# Reading a nanobody interface on a Mytilus C1q domain

The target is a C1q domain-containing protein from Mytilus: MSQLHTHMILKYDTVELNHGNGYNKNSGMFTAPVTGLYMFFVTNNADDYTTISFKVVKNNVVKNQGISDAISTGARLSVTLATPVPLVSGDTVSVLISYLRAKHAYGLTSDHIHDECSFSGYKIN

The starting binder is a nanobody: QVQLQESGGGLVQAGGSLRLSCAASAALSGLVGYGWYRQAPGKERAAAAAAGSGGYAYAADSVKGRFTISRDNAKNTVYLQMNSLKPEDTAVYYCAAFFSRRGLSLYWGQGTQVTVSS

A model of the two together, with the target as the first chain:
């Protein structure tokens, strides 16, 4: 089983933000409209027989990482990773694939993610 | 729906320690993120510490190394351990928690006073 993608920026179709419109669905980048502490919630769904490892990145610095590992199961696995990230206006946040293993290339068509995956960002203060 | 109740505040000498507790009225199985915020007189509420998943926790520069955030799922409680307290830590401390139900909901406690005397 070969890795299909590494360091690819995930682009989410399902996005929920409580403040502003900082997420660009074409680039997969959130840009903070105002300085503050944000809580990001990243949900990734691994199809059956699939592993997705991913990282939450601020300005090229890894802040958190997670894995949805369904490689040995005939059922999907959904994981939500929550990350508090202090941001200055103009800072960017993205989600990178660090590892993807699949018996079949399910759920990822090019650089878009569709299978009940989501990106949420909440400015707390 | 979810109620958060802080306790453990009070008056403490500089250099001392306190542990704040935040009891939730609901099981922490739905808790997806939480934090402790503080408001000093005449200032905006600001984050002191926050935690998500994956073992990552945030602490403001002013409290790094002194404050530790944690949770106890069996007791439906989150904590803030505050060590080496300074007068500038004097504030009302609020617990905040994100619960996932039909989407994310943010809940706040009513606050507990911490006063650090010199």
């Amino acid at each position: 089983m070969s890795q299909l993608h590494t360091h690819m920026i995930l682009k989410y179709d399902t996005v929920e933000l409580n403040h502003g419109n900082g997420y660009n669905k074409n680039s997969g980048m959130f840009t903070a409209p105002v300085t503050g502490l944000y809580m990001f919630f990243v949900t990734n769904n691994a199809d059956d027989y699939t592993t997705i490892s991913f990282k939450v990145v601020k300005n090229n610095v890894v802040k958190n990482q997670g894995i949805s590992d369904a490689i040995s199961t005939g059922a999907r696995l959904s994981v939500t990773l929550a990350t508090p990230v202090p941001l200055v206006s103009g800072d960017t946040v993205s989600v990178l694939i660090s590892y993807l293993r699949a018996k079949h290339a399910y759920g990822l068509t090019s650089d878009h993610i569709h299978d009940e995956c989501s990106f949420s960002g909440y400015k707390i203060n | 729906q979810v109620q958060l109740q802080e306790s453990g505040g009070g008056l403490v000498q500089a250099g001392g320690s306190l542990r704040l507790s935040c009891a939730a009225s609901a099981a922490l199985s739905g808790l997806v993120g939480y934090g402790w915020y503080r408001q000093a007189p005449g200032k905006e509420r600001a984050a002191a510490a926050a935690a998500g998943s994956g073992g990552y926790a945030y602490a403001a520069d002013s409290v790094k190394g002194r404050f530790t955030i944690s949770r106890d799922n069996a007791k439906n409680t989150v904590y803030l351990q505050m060590n080496s307290l300074k007068p500038e830590d004097t504030a009302v401390y609020y617990c905040a928690a994100f619960f996932s139900r039909r989407g994310l909901s943010l809940y706040w406690g009513q606050g507990t006073q911490v006063t650090v005397s010199s």

The site lies mostly on target strands. It includes a hydrophobic surface of Leu37, Met39, Phe41, Tyr122 and Ile124, a stretch from Thr80 to Pro86, and the polar Lys63 and Asn64.

Structures and outcomes here are all computed, with no assay behind them. Each step mutates the best binder so far, called the reference. Numbering is sequential along each chain, with no antibody scheme applied.

## CDR3 and CDR2

Step 1. Binder Ser100, in CDR3, has no steady target contact. Is the Ser100Phe variant a poorer binder than the reference?

Prediction: no, about equivalent, so the reference stays. The ring only grazes target Thr80, probably burying too little to matter.

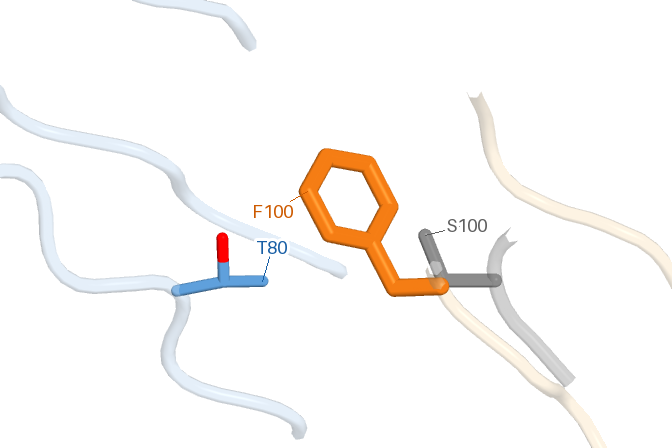
Ser100Phe near target Thr80, with the old side chain gray, the new one orange and target residues blue. The close-ups each come from a single predicted structure, whose polar contacts are dashed; the text goes by what most predictions agree on, which may be fewer bonds.

Step 2. In CDR2, Gly52 lightly touches target Ala82 and Pro84. Is the Gly52Met variant tighter or looser?

Prediction: much looser, with no reliable docking, and it is dropped. There may be no room for a long side chain so near the target strand.

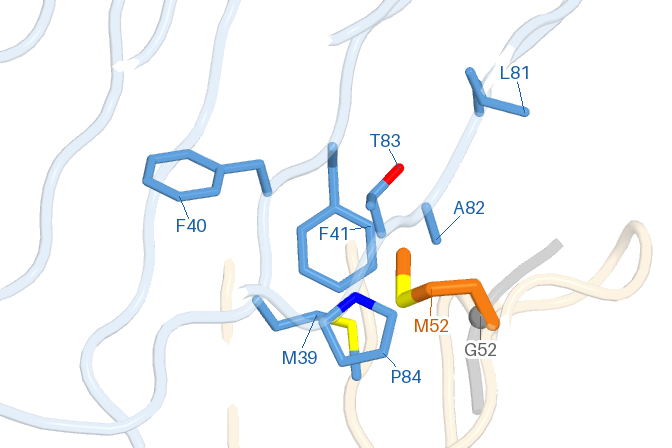
Gly52Met overlaid on the reference pose, near target Ala82 and Pro84.

Step 3. Binder Ser53 hydrogen-bonds to target Asn64 and Ala82, largely through backbone atoms. Would Ser53Thr compromise the hold?

Prediction: unlikely; the hold stays about the same, and Ser53 remains. Threonine keeps those bonds and adds packing on target Leu81, suggesting that the bonds matter more than an extra methyl group.

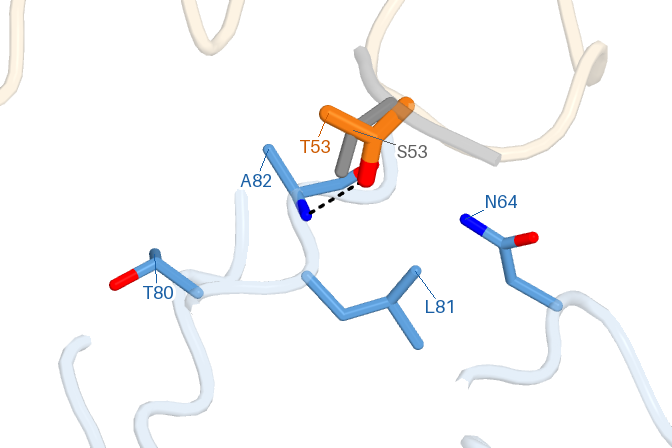
Ser53Thr with target Asn64, Leu81 and Ala82.

Step 4. In CDR2, Tyr56 lies against target Lys63, Asn64, Thr83 and Pro84, while Ala57 has no steady contact. Does Tyr56Ser + Ala57Thr retain less affinity?

Prediction: no, it holds more and becomes the reference. Ser56 packs on target Asn64, and Thr57 brushes Pro84. A smaller residue may suit this partly polar edge, but neither mutation can be credited alone.

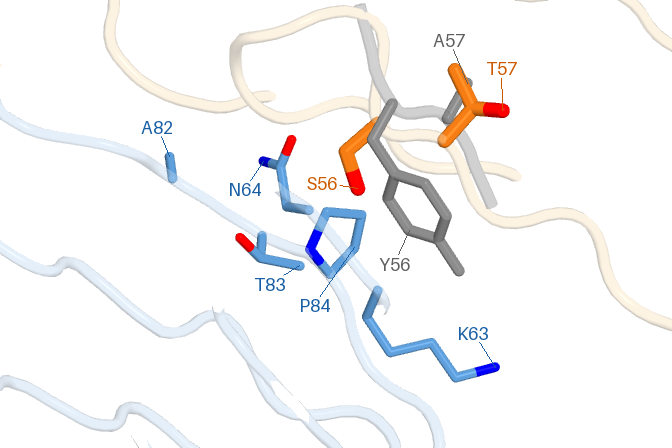
Tyr56Ser + Ala57Thr with target Lys63, Asn64 and Pro84.

## Around target Phe41 and Tyr122

Step 5. Binder Ser56 rests on target Asn64, and CDR3's Leu104 on target Phe41 and Tyr122. Does Ser56Tyr + Leu104Lys improve affinity?

Prediction: no, affinity drops sharply, no dependable pose emerges, and both are discarded. The starting design docks with Tyr56, so suspicion falls on placing a charge against aromatic rings, though lysine is not tested alone.

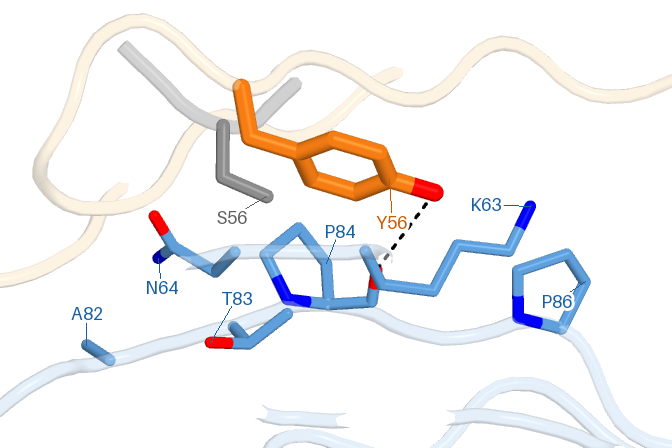
Ser56Tyr with target Lys63, Asn64 and Pro84.

Step 6. Phe98, in CDR3, packs against target Met39, Phe41, Tyr122 and Ile124. Up, down or flat: binding after Phe98Met?

Prediction: far down, with the pose unresolved, so Phe98 stays. Methionine is hydrophobic too, which suggests that the flat, rigid shape of the ring matters.

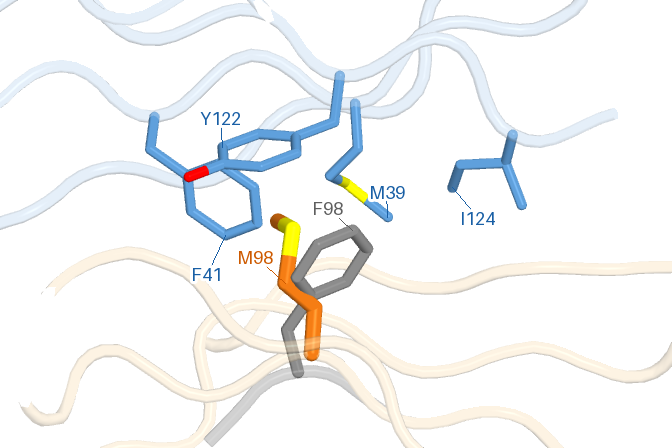
Phe98Met overlaid on the reference pose, with target Met39, Phe41, Tyr122 and Ile124.

Step 7. Gly33, in CDR1, grazes target Met39, part of the patch Phe98 covers. Is Gly33Thr + Phe98Tyr a poorer binder?

Prediction: yes, much poorer, without a credible complex, and it is set aside. Threonine may crowd the surface, or tyrosine may bury a hydroxyl that has no partner.

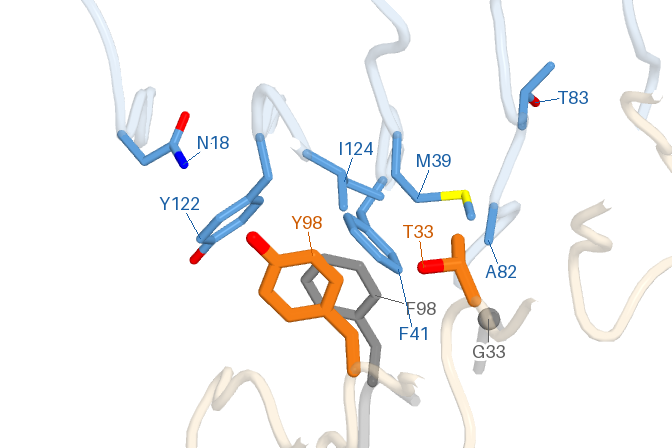
Gly33Thr + Phe98Tyr overlaid on the reference pose, near target Met39, Phe41 and Tyr122.

Step 8. Binder Gly52 skims target Ala82 and Pro84, while Phe98 sits on the hydrophobic patch. Is Gly52Val + Phe98Val tighter or looser?

Prediction: far looser, with no settled pose, and the reference stands. Added bulk at 52 and lost coverage at 98 could each be responsible.

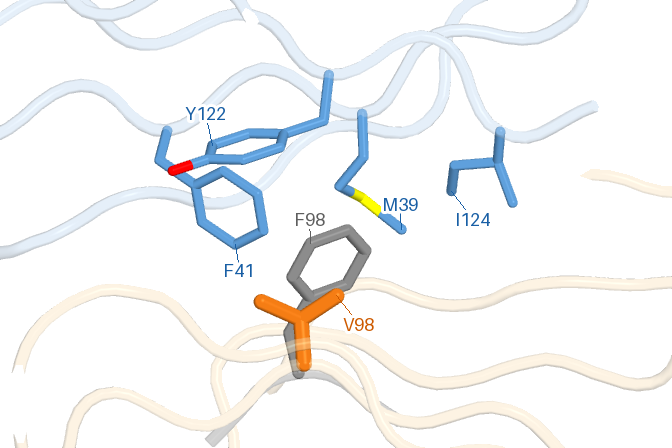
Phe98Val overlaid on the reference pose, with target Met39, Phe41, Tyr122 and Ile124.

## CDR2 and its neighbors

Step 9. Binder Thr57 brushes target Pro84, and Tyr58 packs on target Leu37, Pro84 and Pro86. Would Thr57Phe + Tyr58Ser compromise the hold?

Prediction: yes, it likely weakens, so neither is kept. Phe57 still only brushes Pro84, and Ser58 keeps Pro84 alone. Binder Ala50 loses Pro84, Ser56 trades Asn64 for a hydrogen bond to Ala82's backbone, and Ser53 gains Leu81. The loop may seat less well, through either mutation.

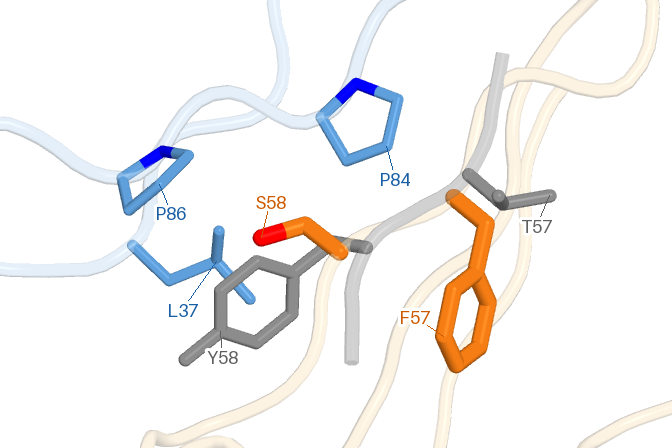
Thr57Phe + Tyr58Ser with target Leu37, Pro84 and Pro86.

Step 10. Binder Tyr58 again starts out against target Leu37 and the two prolines. Does Tyr58Arg retain less affinity?

Prediction: yes, far less, with docking uncertain, and it is rejected. This nonpolar ledge probably offers little to a long, charged side chain.

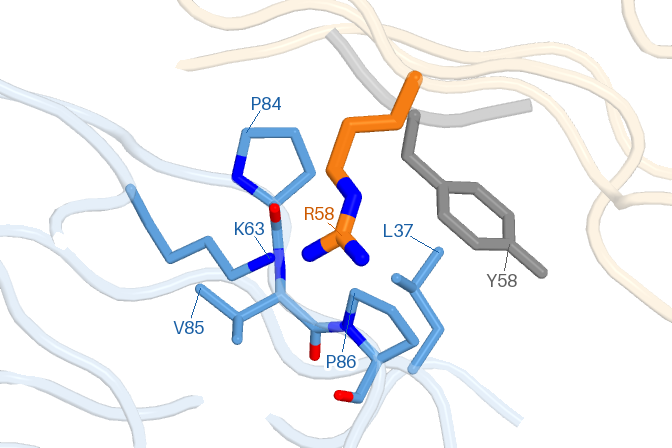
Tyr58Arg overlaid on the reference pose, near target Leu37, Pro84 and Pro86.

Step 11. Binder Ser56 contacts target Asn64, and Phe98 covers target Met39, Phe41, Tyr122 and Ile124. Does Ser56Arg + Phe98Ile improve affinity?

Prediction: no, it falls steeply, leaving no trustworthy pose, and the pair is dropped. Isoleucine may be a poor substitute for the ring, and arginine would bring positive charge near target Lys63.

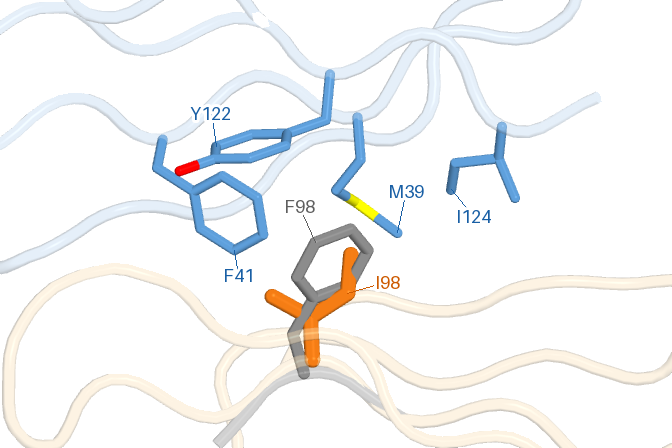
Phe98Ile overlaid on the reference pose, with target Met39, Phe41, Tyr122 and Ile124.

## CDR1 and target Phe41

Step 12. Val32, in CDR1, packs on target Phe41, while Ser100 lacks a steady partner. Up, down or flat: binding after Val32Leu + Ser100Phe?

Prediction: up, making this the reference. Leu32 still packs on Phe41, and Phe100 has no steady contact, so the contacts leave the gain unexplained. Ser100Phe was neutral earlier, which hints at leucine's longer reach, but Val32Leu is not isolated.

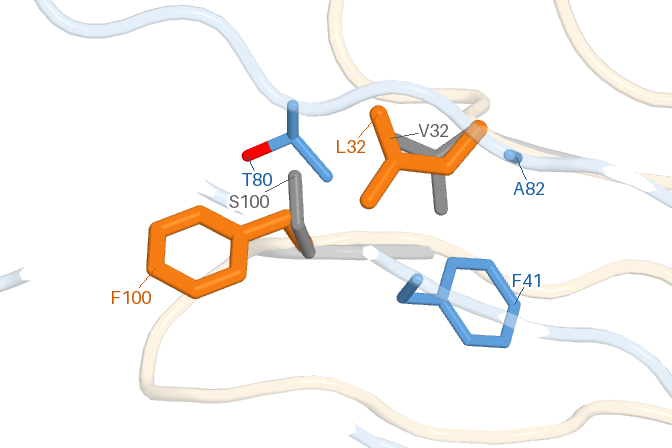
Val32Leu + Ser100Phe with target Phe41, Thr80 and Ala82.

Step 13. Binder Gly33 now lightly touches target Met39 and Phe41. Is Gly33Lys a poorer binder?

Prediction: yes, far poorer, with no convincing pose, so glycine stays. Together with the threonine variant, this suggests little room for a side chain, especially a charged one.

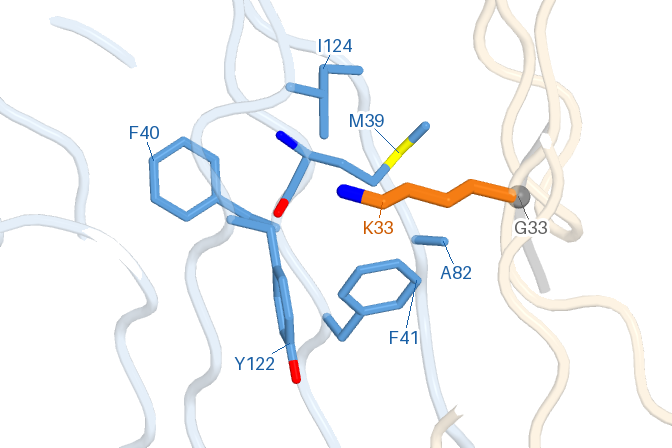
Gly33Lys overlaid on the reference pose, near target Met39 and Phe41.

## Around target Leu37 and Pro84

Step 14. Binder Tyr58 still rests on target Leu37, Pro84 and Pro86. Is Tyr58Gly tighter or looser?

Prediction: tighter, and it becomes the reference. Gly58 only skims those residues, but the framework gains contacts: Ala46 packs on target Asn125, and Ala47 packs on Ile124 and forms a backbone hydrogen bond with it. Ser56 stops packing on target Asn64, and Phe98 loses Tyr122 and Ile124. Removing the side chain entirely may let the binder settle closer, something the serine variant with Phe57 does not show.

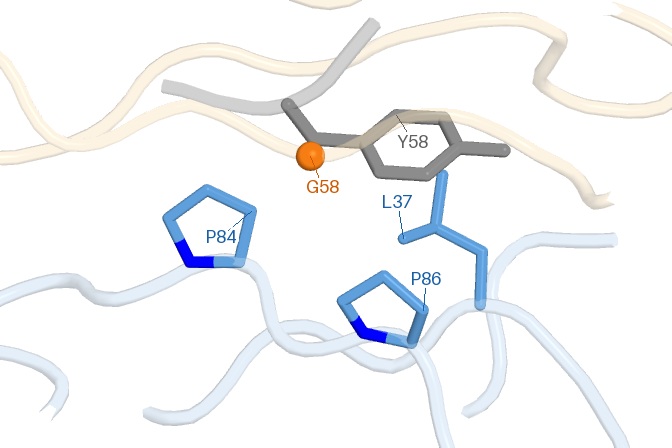
Tyr58Gly with target Leu37, Pro84 and Pro86.

Step 15. Ala50, in CDR2, makes glancing contact with target Leu37, Met39, Pro84 and Ile124. Would Ala50Val compromise the hold?

Prediction: yes, severely, so alanine stays. The pose shifts, Val50 lands on target Leu4, and binder Ser56 loses a hydrogen bond to target Asn64. A branched side chain is probably too large for the original space.

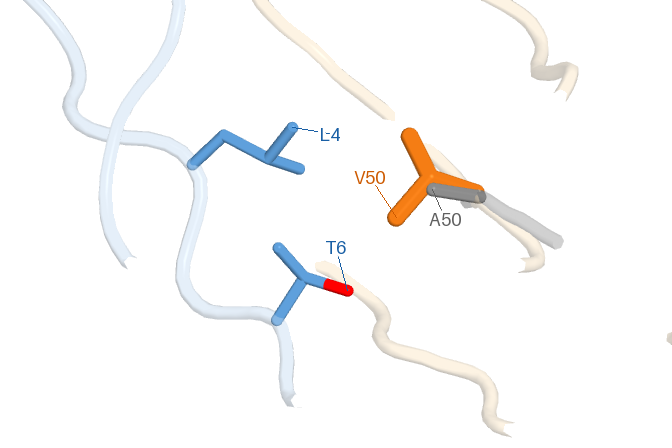
Ala50Val near target Leu4 and Thr6, with the old binder laid onto the new pose.

Step 16. Binder Gly58 skims target Leu37, Pro84 and Pro86, while Phe100 by now packs on target Phe41, Thr80, Ser120 and Tyr122. Does Gly58Leu + Phe100Leu retain less affinity?

Prediction: yes, less, and neither is kept. Leu58 packs on target Leu37, Pro84 and Val85, but Leu100 only grazes Phe41, Thr43 and Thr80. Ala46 loses target Asn125, and Leu104 loses its backbone hydrogen bond to target Tyr122. Renewed bulk at 58, the missing ring at 100, or both may be to blame.

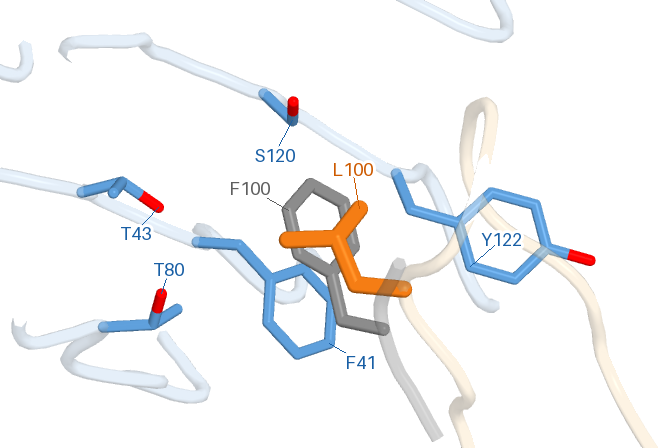
Phe100Leu with target Phe41, Thr80, Ser120 and Tyr122.

## What this target wants

The best design comes from step 14 and carries Val32Leu + Tyr56Ser + Ala57Thr + Tyr58Gly + Ser100Phe: QVQLQESGGGLVQAGGSLRLSCAASAALSGLLGYGWYRQAPGKERAAAAAAGSGGSTGAADSVKGRFTISRDNAKNTVYLQMNSLKPEDTAVYYCAAFFFRRGLSLYWGQGTQVTVSS

Its modelled interface is confident, and it is predicted to bind far better than the start.

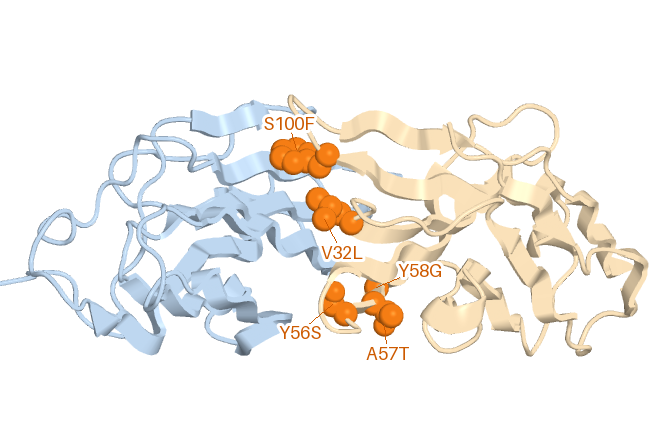
The final complex, target pale blue and binder pale orange, with side chains that differ from the start as orange spheres.

The predictions favor a hydrophobic cluster around target Phe41, built from binder Leu32, Phe98, Phe100 and Leu104, with the last two also covering target Tyr122. Position 98 appears to need phenylalanine: every variant replacing it fares far worse, although only methionine is tested alone.

They also favor hydrogen bonds from small residues. Binder Ser53, or threonine, anchors on target Ala82 and Asn64, Ser56 bonds to Asn64, and the backbone of Ala47 meets target Ile124 and Asn125.

Where the surfaces come close, the predictions favor glycine at binder positions 33, 52 and 58, and alanine at 50. They argue against adding bulk there, and against long, charged side chains facing the target's nonpolar surface.